Substitutions in a minibinder against an SMI1/KNR4 family protein

The target is an SMI1/KNR4 family protein from Actinomycetes.

Target sequence: MEAELGEALELTEPVALPPVLVELLTAGVELLTLESGRLSAVDDRVRDELGLLGRDTGAYLADYEFAEYMPGAAPIALDGAGGFFCLDLRAVVAGEAENDGGAPLVWSHAGNLGWDDDAVVPIADDLAQLLLG

Starting binder sequence: SVREFSEEELKLIRPYLEEFFEALEAKKKENGGKPLSKDQVYDLMDEFVSKIKKDLGIEVSNLDFFILLIRLSIETGTIKPAEGFERKRERFLQ

Predicted structure:
């Protein structure tokens, strides 16, 4: 996962995943259910569930052409309705932020994948804000 | 590179993790049921990390504390492994 993402984003090193994401995946957690309305009350395109991709990430990166349509995004979860939850690694790729697992989270739909204002939804400043906030 | 804690340390830290979840819920209620900001979350974690150091003499980073919170959530069944996800994957791949 980390090395595969690093190669896809053309980094010289593996992507540092959020350590809590690694903990969840190691424990076999596949679904995170947020409080009803946590995200969907802010933007009704976004669902309140995260289906963690884990080892499937590479397949989704390639199949949905993230390198072309949403460069610098790393998909980490599905919403079950065609949406992707992603780490926003653009600052890391640009050498402007540390590769330390603290990247913000965004959402974009497979049918309109990208960084355009109508395509991307800001989700959280980091995973701690998402899960605990 | 999460720090490993001894069984003795984990036993001593656990009540603080439980109290943190209670404090988190109280903060959300004070916030009108709206999500806490990153600053609010980290301020509350800092408070408990400092309390653990003061009361127990145990050094815990914010990251360590967050990992321990997640492990407790898995242990108590608040976060469950491996159920329900297959339908989402199949639906998404259509």
């Amino acid at each position: 996962m980390e090395a595969e993402l690093g190669e896809a984003l053309e980094l010289t090193e593996p992507v540092a995943l959020p350590p809590v994401l690694v903990e969840l995946l190691t424990a076999g957690v596949e679904l995170l259910t947020l409080e009803s309305g946590r995200l969907s009350a802010v933007d009704d395109r976004v669902r309140d569930e995260l289906g963690l991709l884990g080892r499937d990430t590479g397949a989704y990166l390639a199949d949905y052409e993230f390198a072309e349509y949403m460069p610098g995004a790393a998909p980490i979860a599905l919403d079950g309705a065609g949406g992707f939850f992603c780490l926003d690694l653009r600052a890391v790729v640009a050498g402007e932020a540390e590769n330390d697992g603290g990247a913000p989270l965004v959402w974009s739909h497979a049918g309109n994948l990208g960084w355009d204002d109508d395509a991307v939804v800001p989700i959280a400043d980091d995973l701690a804000q998402l899960l605990l906030g | 590179s999460v720090r490993e804690f001894s069984e003795e340390e984990l036993k001593l830290i656990r009540p603080y993790l439980e109290e943190f979840f209670e404090a988190l819920e109280a903060k959300k209620k004070e916030n009108g049921g709206k999500p806490l900001s990153k600053d609010q979350v980290y301020d509350l974690m800092d408070e408990f990390v400092s309390k653990i150091k003061k009361d127990l003499g145990i050094e815990v980073s914010n990251l360590d504390f967050f990992i321990l919170l997640i492990r407790l959530s898995i242990e108590t069944g608040t976060i469950k492994p491996a159920e329900g996800f297959e339908r989402k994957r199949e639906r998404f791949l259509q």

All structures and binding outcomes here are in silico predictions from a model of the interface, not measurements.

1. The first design carries P81->V and is predicted to be neutral relative to the starting binder. In a binder loop, proline only grazes target A27, G28 and V29, whereas valine settles against V29. Binder F85 gains a backbone hydrogen bond to target E30, but binder I79 loses contact with target L24, so the changes may cancel. The starting binder remains the baseline, the best design so far.

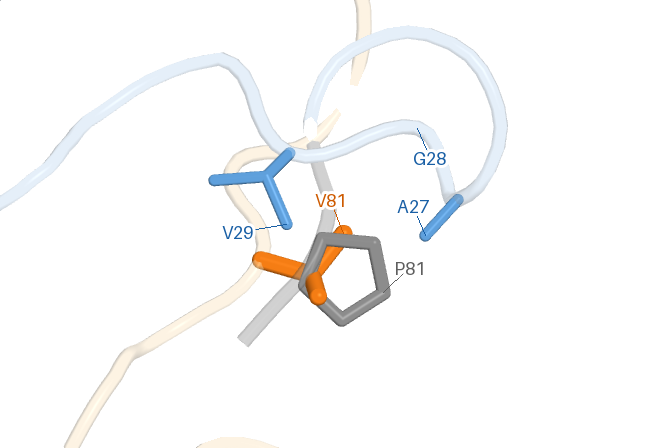
P81->V beside target A27, G28 and V29, with the old side chain in gray, the new one in orange and target residues in blue. In every panel, a dashed line is a polar contact in that particular model; the discussion ignores those that don't recur across predictions.

2. S37->I leaves predicted affinity about where it was. Serine and isoleucine at this loop position both make only glancing contact with target Q129. The added hydrophobic bulk apparently finds nothing to bury against, and the baseline is unchanged.

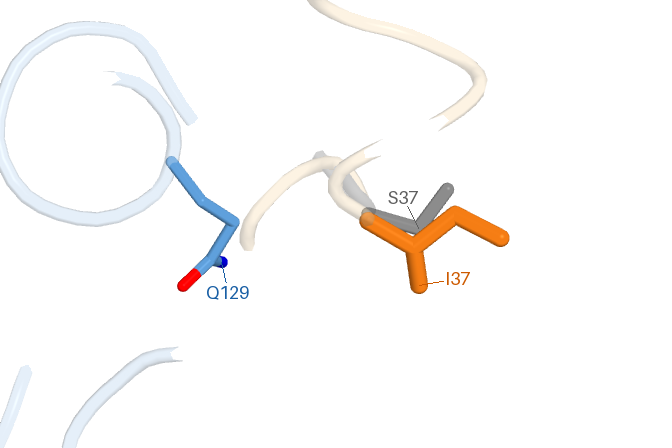
S37->I beside target Q129.

3. F66->Y is strongly disfavored by the calculation. From helix 3, phenylalanine lies against a nonpolar patch formed by target V20, L127, A128, L131 and L132. Tyrosine adds a hydrogen bond to the A128 backbone but gives up L127 and L131. Binder F20 and L69 also lose target L132, and binder Y42 loses A128. Accommodating the hydroxyl probably costs more in packing than the new bond returns, and the substitution is dropped.

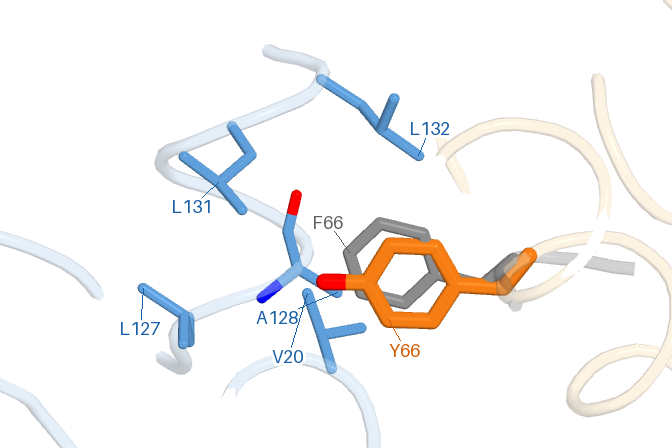
F66->Y among target V20, L127, A128, L131 and L132.

4. With F85->K, the design outperforms the baseline in silico. Phenylalanine in helix 4 rests on target E30 and G51, while lysine only brushes E30. A positive charge may suit the neighborhood of this glutamate, but no salt bridge appears, and the contacts alone do not explain the gain. K85 is carried forward.

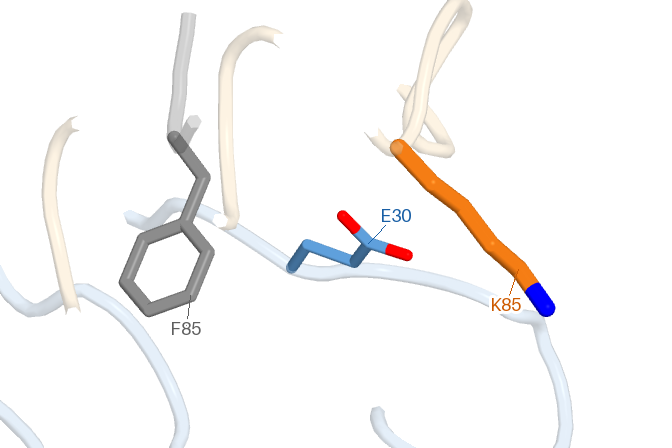
F85->K near target E30, with the old binder superimposed on the new pose.

5. Predicted affinity falls steeply with P35->V/F66->E. In its loop, V35 keeps proline's contact with target R38 and adds G133. E66 retains target V20 and A128 but loses L127, L131 and L132. Binder K38 gains a backbone hydrogen bond to target D125, while binder K28 and Y42 lose their hydrogen bonds to target L132 and D126, respectively. A carboxylate in a nonpolar patch is the likelier cause, although the pair does not isolate it. Neither substitution is kept.

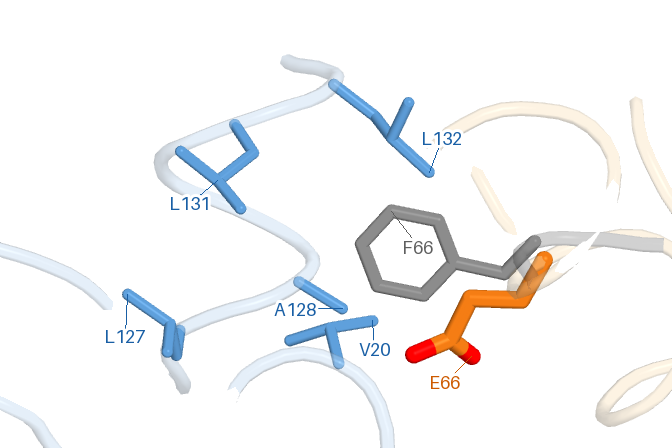
F66->E among target V20, L127, A128, L131 and L132.

6. F66->L is predicted to be beneficial. Leucine keeps target V20 and A128 while giving up the ring's contacts with L127, L131 and L132. Binder I70 gains target E23, but binder F20 and L69 lose target L132, and binder I67 loses V20. These losses do not explain an improvement; perhaps a smaller side chain that is still nonpolar lets helix 3 seat more comfortably. L66 joins K85 in the baseline.

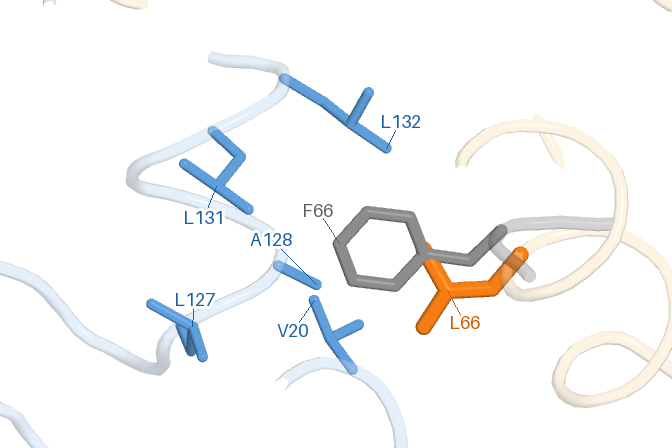
F66->L among target V20, L127, A128, L131 and L132.

7. The design with K28->E/K80->R is predicted to bind far worse. K28, in helix 1, hydrogen bonds to the backbone of target L132 and G133, at the end of the target sequence. Glutamate cannot donate such bonds and only skims G133, and binder Y42 also loses target A128. At loop position 80, lysine and arginine alike lightly touch target V29 and L31. The contacts point to K28 without proving it responsible, and both substitutions are discarded.

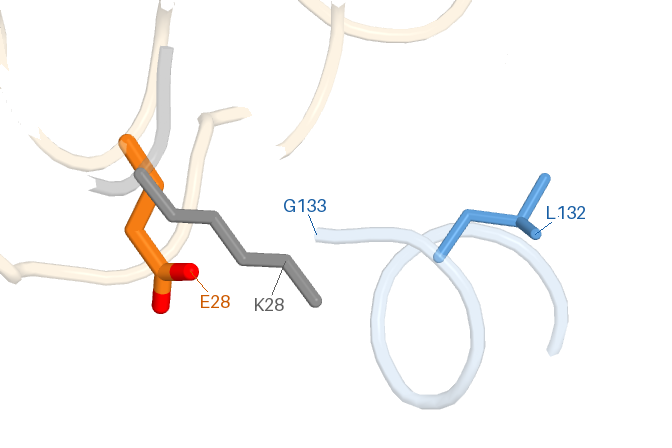
K28->E beside target L132 and G133.

8. E30->A in the binder is predicted to be neutral. Neither side chain at this helix 1 position makes lasting contact with the target. Binder K88 loses its contact with the target's own E30, at no apparent cost. The baseline stands.

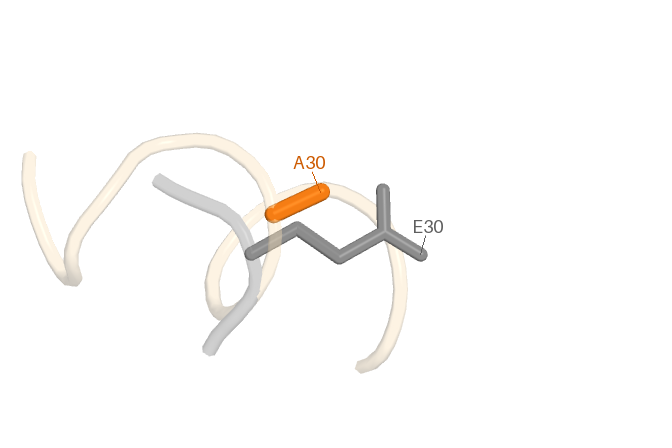
Binder E30->A, with no target residue near enough to be drawn.

9. K28->N/L66->I underperforms in silico by a wide margin. The shorter asparagine loses lysine's hydrogen bonds to target L132 and G133. Isoleucine, which branches closer to the backbone than leucine, keeps target A128 but loses V20. The binder shifts on the target, and new contacts, including a backbone hydrogen bond between binder L36 and target G133, do not appear to compensate. Either substitution or both could be responsible, and neither is retained.

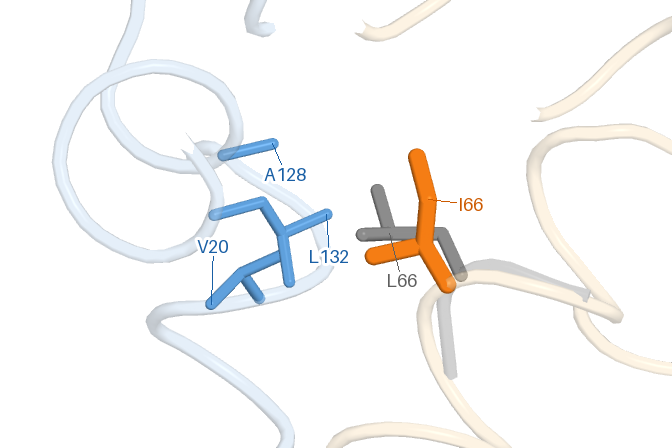
L66->I beside target V20, A128 and L132.

10. The calculation is about indifferent to L63->T. This helix 3 position leans on target P19 with either side chain, suggesting that the smaller, more polar threonine offers enough surface for the contact. The baseline keeps leucine.

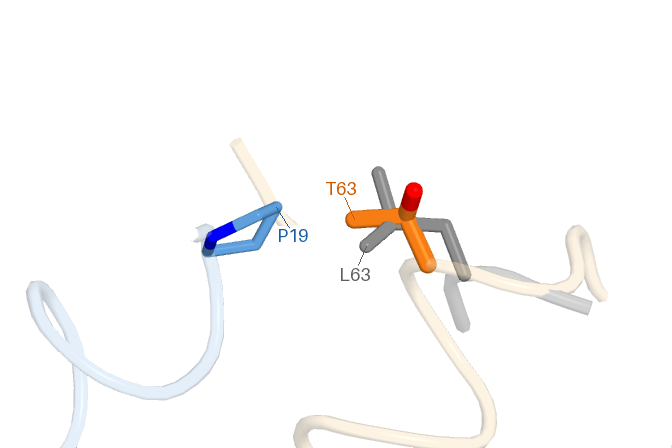
L63->T beside target P19.

11. R91->Y is predicted to be deleterious. Arginine in helix 4 only grazes target Y60 and L78. Tyrosine lies against target L31, G51, L78, D79 and G80 and hydrogen bonds to the L78 backbone. The contacts do not account for the decline, which shows that a broader footprint need not raise predicted affinity. R91 stays.

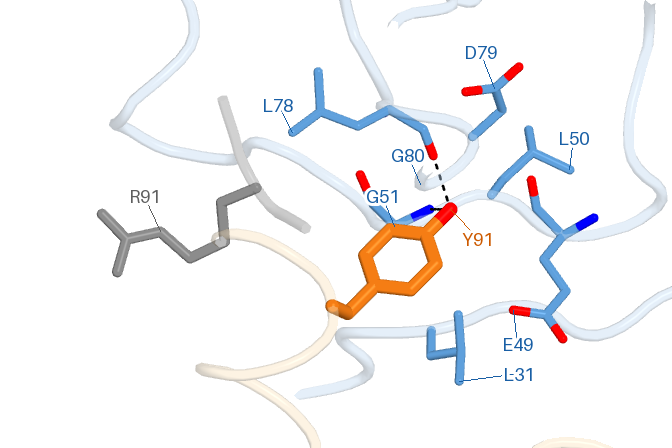
R91->Y among target L31, E49, L50, G51, L78, D79 and G80, with the old binder superimposed on the new pose.

12. Predicted affinity rises with N62->V/S73->L. Both positions are in helix 3, and position 62 has no lasting target contact before or after. L73 just reaches target L132, which serine does not, and binder I79 gains contact with target L32. Leucine may extend the nonpolar face or steady the helix, but its contribution cannot be separated from that of valine. Both enter the baseline.

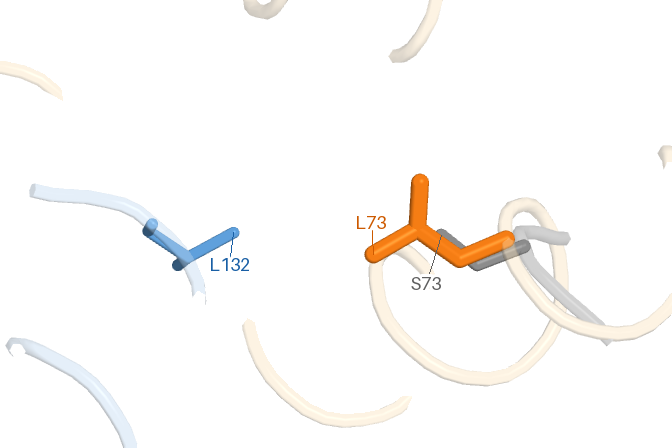
S73->L beside target L132.

13. R71->F is heavily disfavored by the calculation. Arginine in helix 3 forms a salt bridge with target E23. Phenylalanine lies against E23 and A27 but cannot pair with the charge. The binder shifts and picks up other contacts, while its K28 loses the hydrogen bond to target L132, and its P35 and I67 leave target R38 and P19, respectively. The salt bridge plausibly helps hold the binder in position, and R71 is retained.

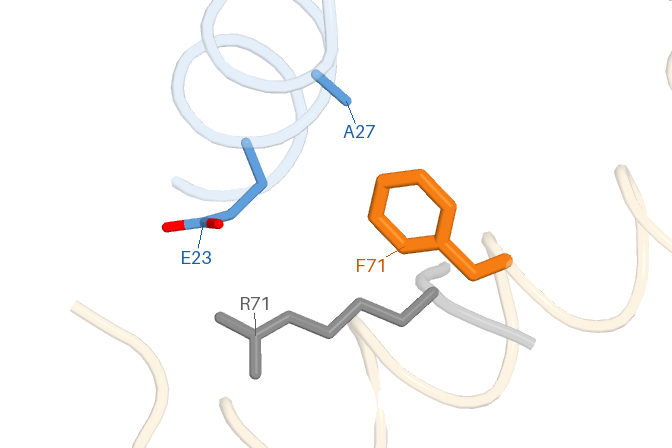
R71->F beside target E23 and A27.

14. With L12->K, predicted binding is essentially unchanged. Neither leucine nor lysine at this helix 1 position engages the target in a sustained way, which probably explains why the added charge is tolerated. The substitution is not carried forward.

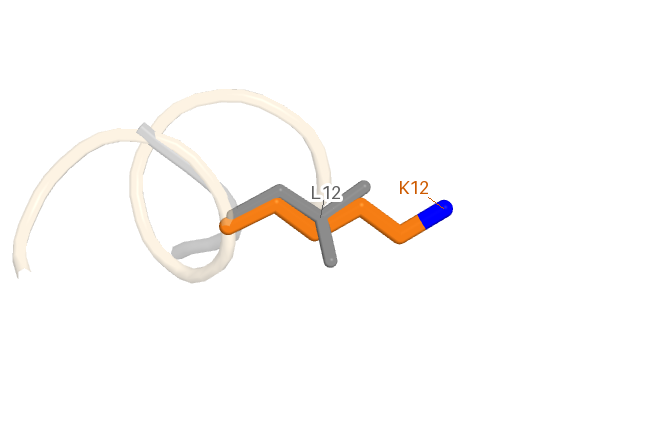
L12->K, with no target residue near enough to be drawn.

15. The reversion L66->F underperforms the baseline in silico. Phenylalanine adds target L132 to the contacts with V20 and A128, and binder F20 and M45 also reach L132. However, binder K38 loses its backbone hydrogen bond to target D125, and binder I70 loses target E23. As in design 6, leucine is preferred although the ring touches more of the target, perhaps because the extra bulk disturbs neighboring contacts. L66 remains.

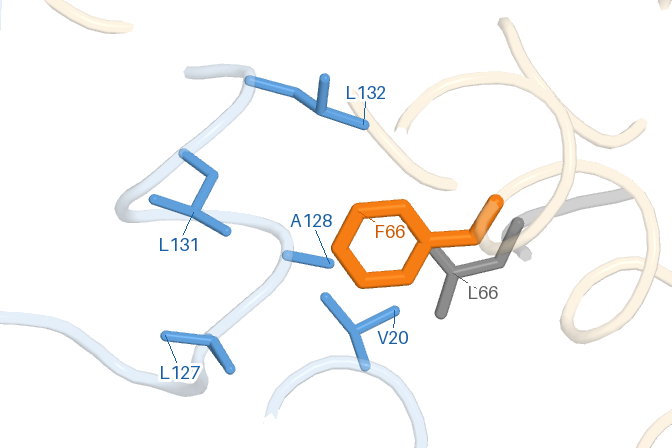
L66->F among target V20, L127, A128, L131 and L132.

16. The design with Y42->R/L63->M is predicted to bind worse. Y42, in helix 2, hydrogen bonds to target D126 and rests on A128. Arginine makes no lasting contact, even though its charge would complement the aspartate. Methionine preserves the contact with target P19, as threonine does in design 10, so losing the tyrosine is the more likely cause. Neither substitution is adopted.

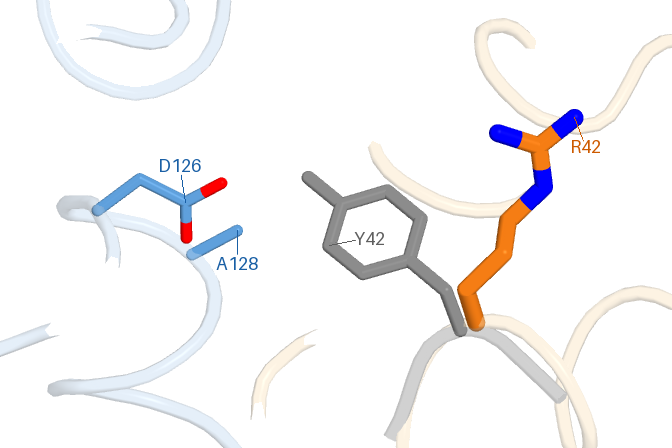
Y42->R beside target D126 and A128.

17. E19->K/E75->A is predicted to be neutral. These positions, in helices 1 and 3, have no sustained target contact before or after. Making the binder more positive at these sites brings no evident advantage against this acidic target, and the baseline is unchanged.

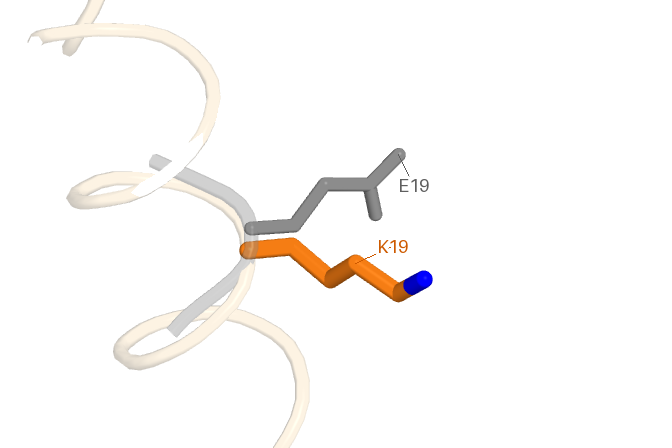
E19->K, with no target residue near enough to be drawn.

The best binder overall is design 12, which carries N62->V/F66->L/S73->L/F85->K. It is predicted to bind far better than the starting binder, and its interface is modelled with confidence.

Final binder sequence: SVREFSEEELKLIRPYLEEFFEALEAKKKENGGKPLSKDQVYDLMDEFVSKIKKDLGIEVSVLDFLILLIRLLIETGTIKPAEGKERKRERFLQ

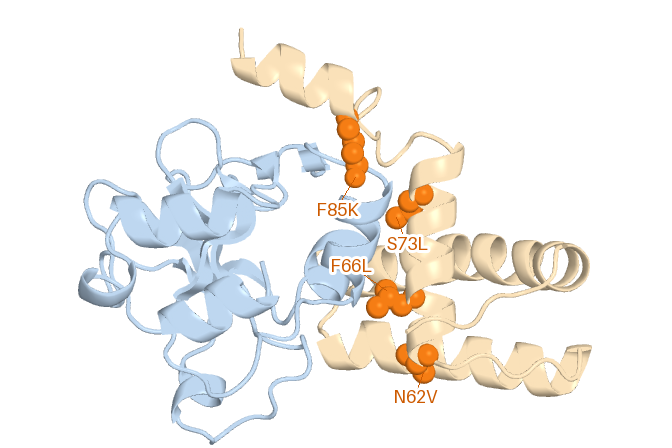
The final complex, with the target in pale blue, the binder in pale orange and side chains that differ from the start as orange spheres.

Against this target, the predictions favor a nonpolar binder face bordered by specific polar contacts. Binder L63, L66, I67, I70 and I79 cover target P19, V20, L24, V29, L32 and A128, while binder F21, L24 and V41 gather around target L132. Position 66 does best with leucine, ahead of phenylalanine. The predictions also favor V62 and L73 as a pair, and lysine over phenylalanine at 85, even though K85 ends up near the like charge of target R55.

At the border, the favored design uses K28 to donate hydrogen bonds to the backbone of target L132 and G133, R71 to pair with target E23, and Y42 to hydrogen bond to target D126. Binder K38 also pairs with D126, and the backbones of binder L36 and A82 bond to target Q129 and G28, respectively, although no substitution tests these positions.

The predictions argue against tyrosine at 66 or 91 and phenylalanine at 71. They also disfavor designs that replace K28 or Y42, or put glutamate or isoleucine at 66, though that evidence comes only from paired substitutions. The changes tried at binder positions 12, 19, 30, 37, 75 and 81, and threonine at 63, make little difference. Overall, the predictions favor preserving the polar anchors and a moderately sized nonpolar side chain at 66 over simply adding contact area.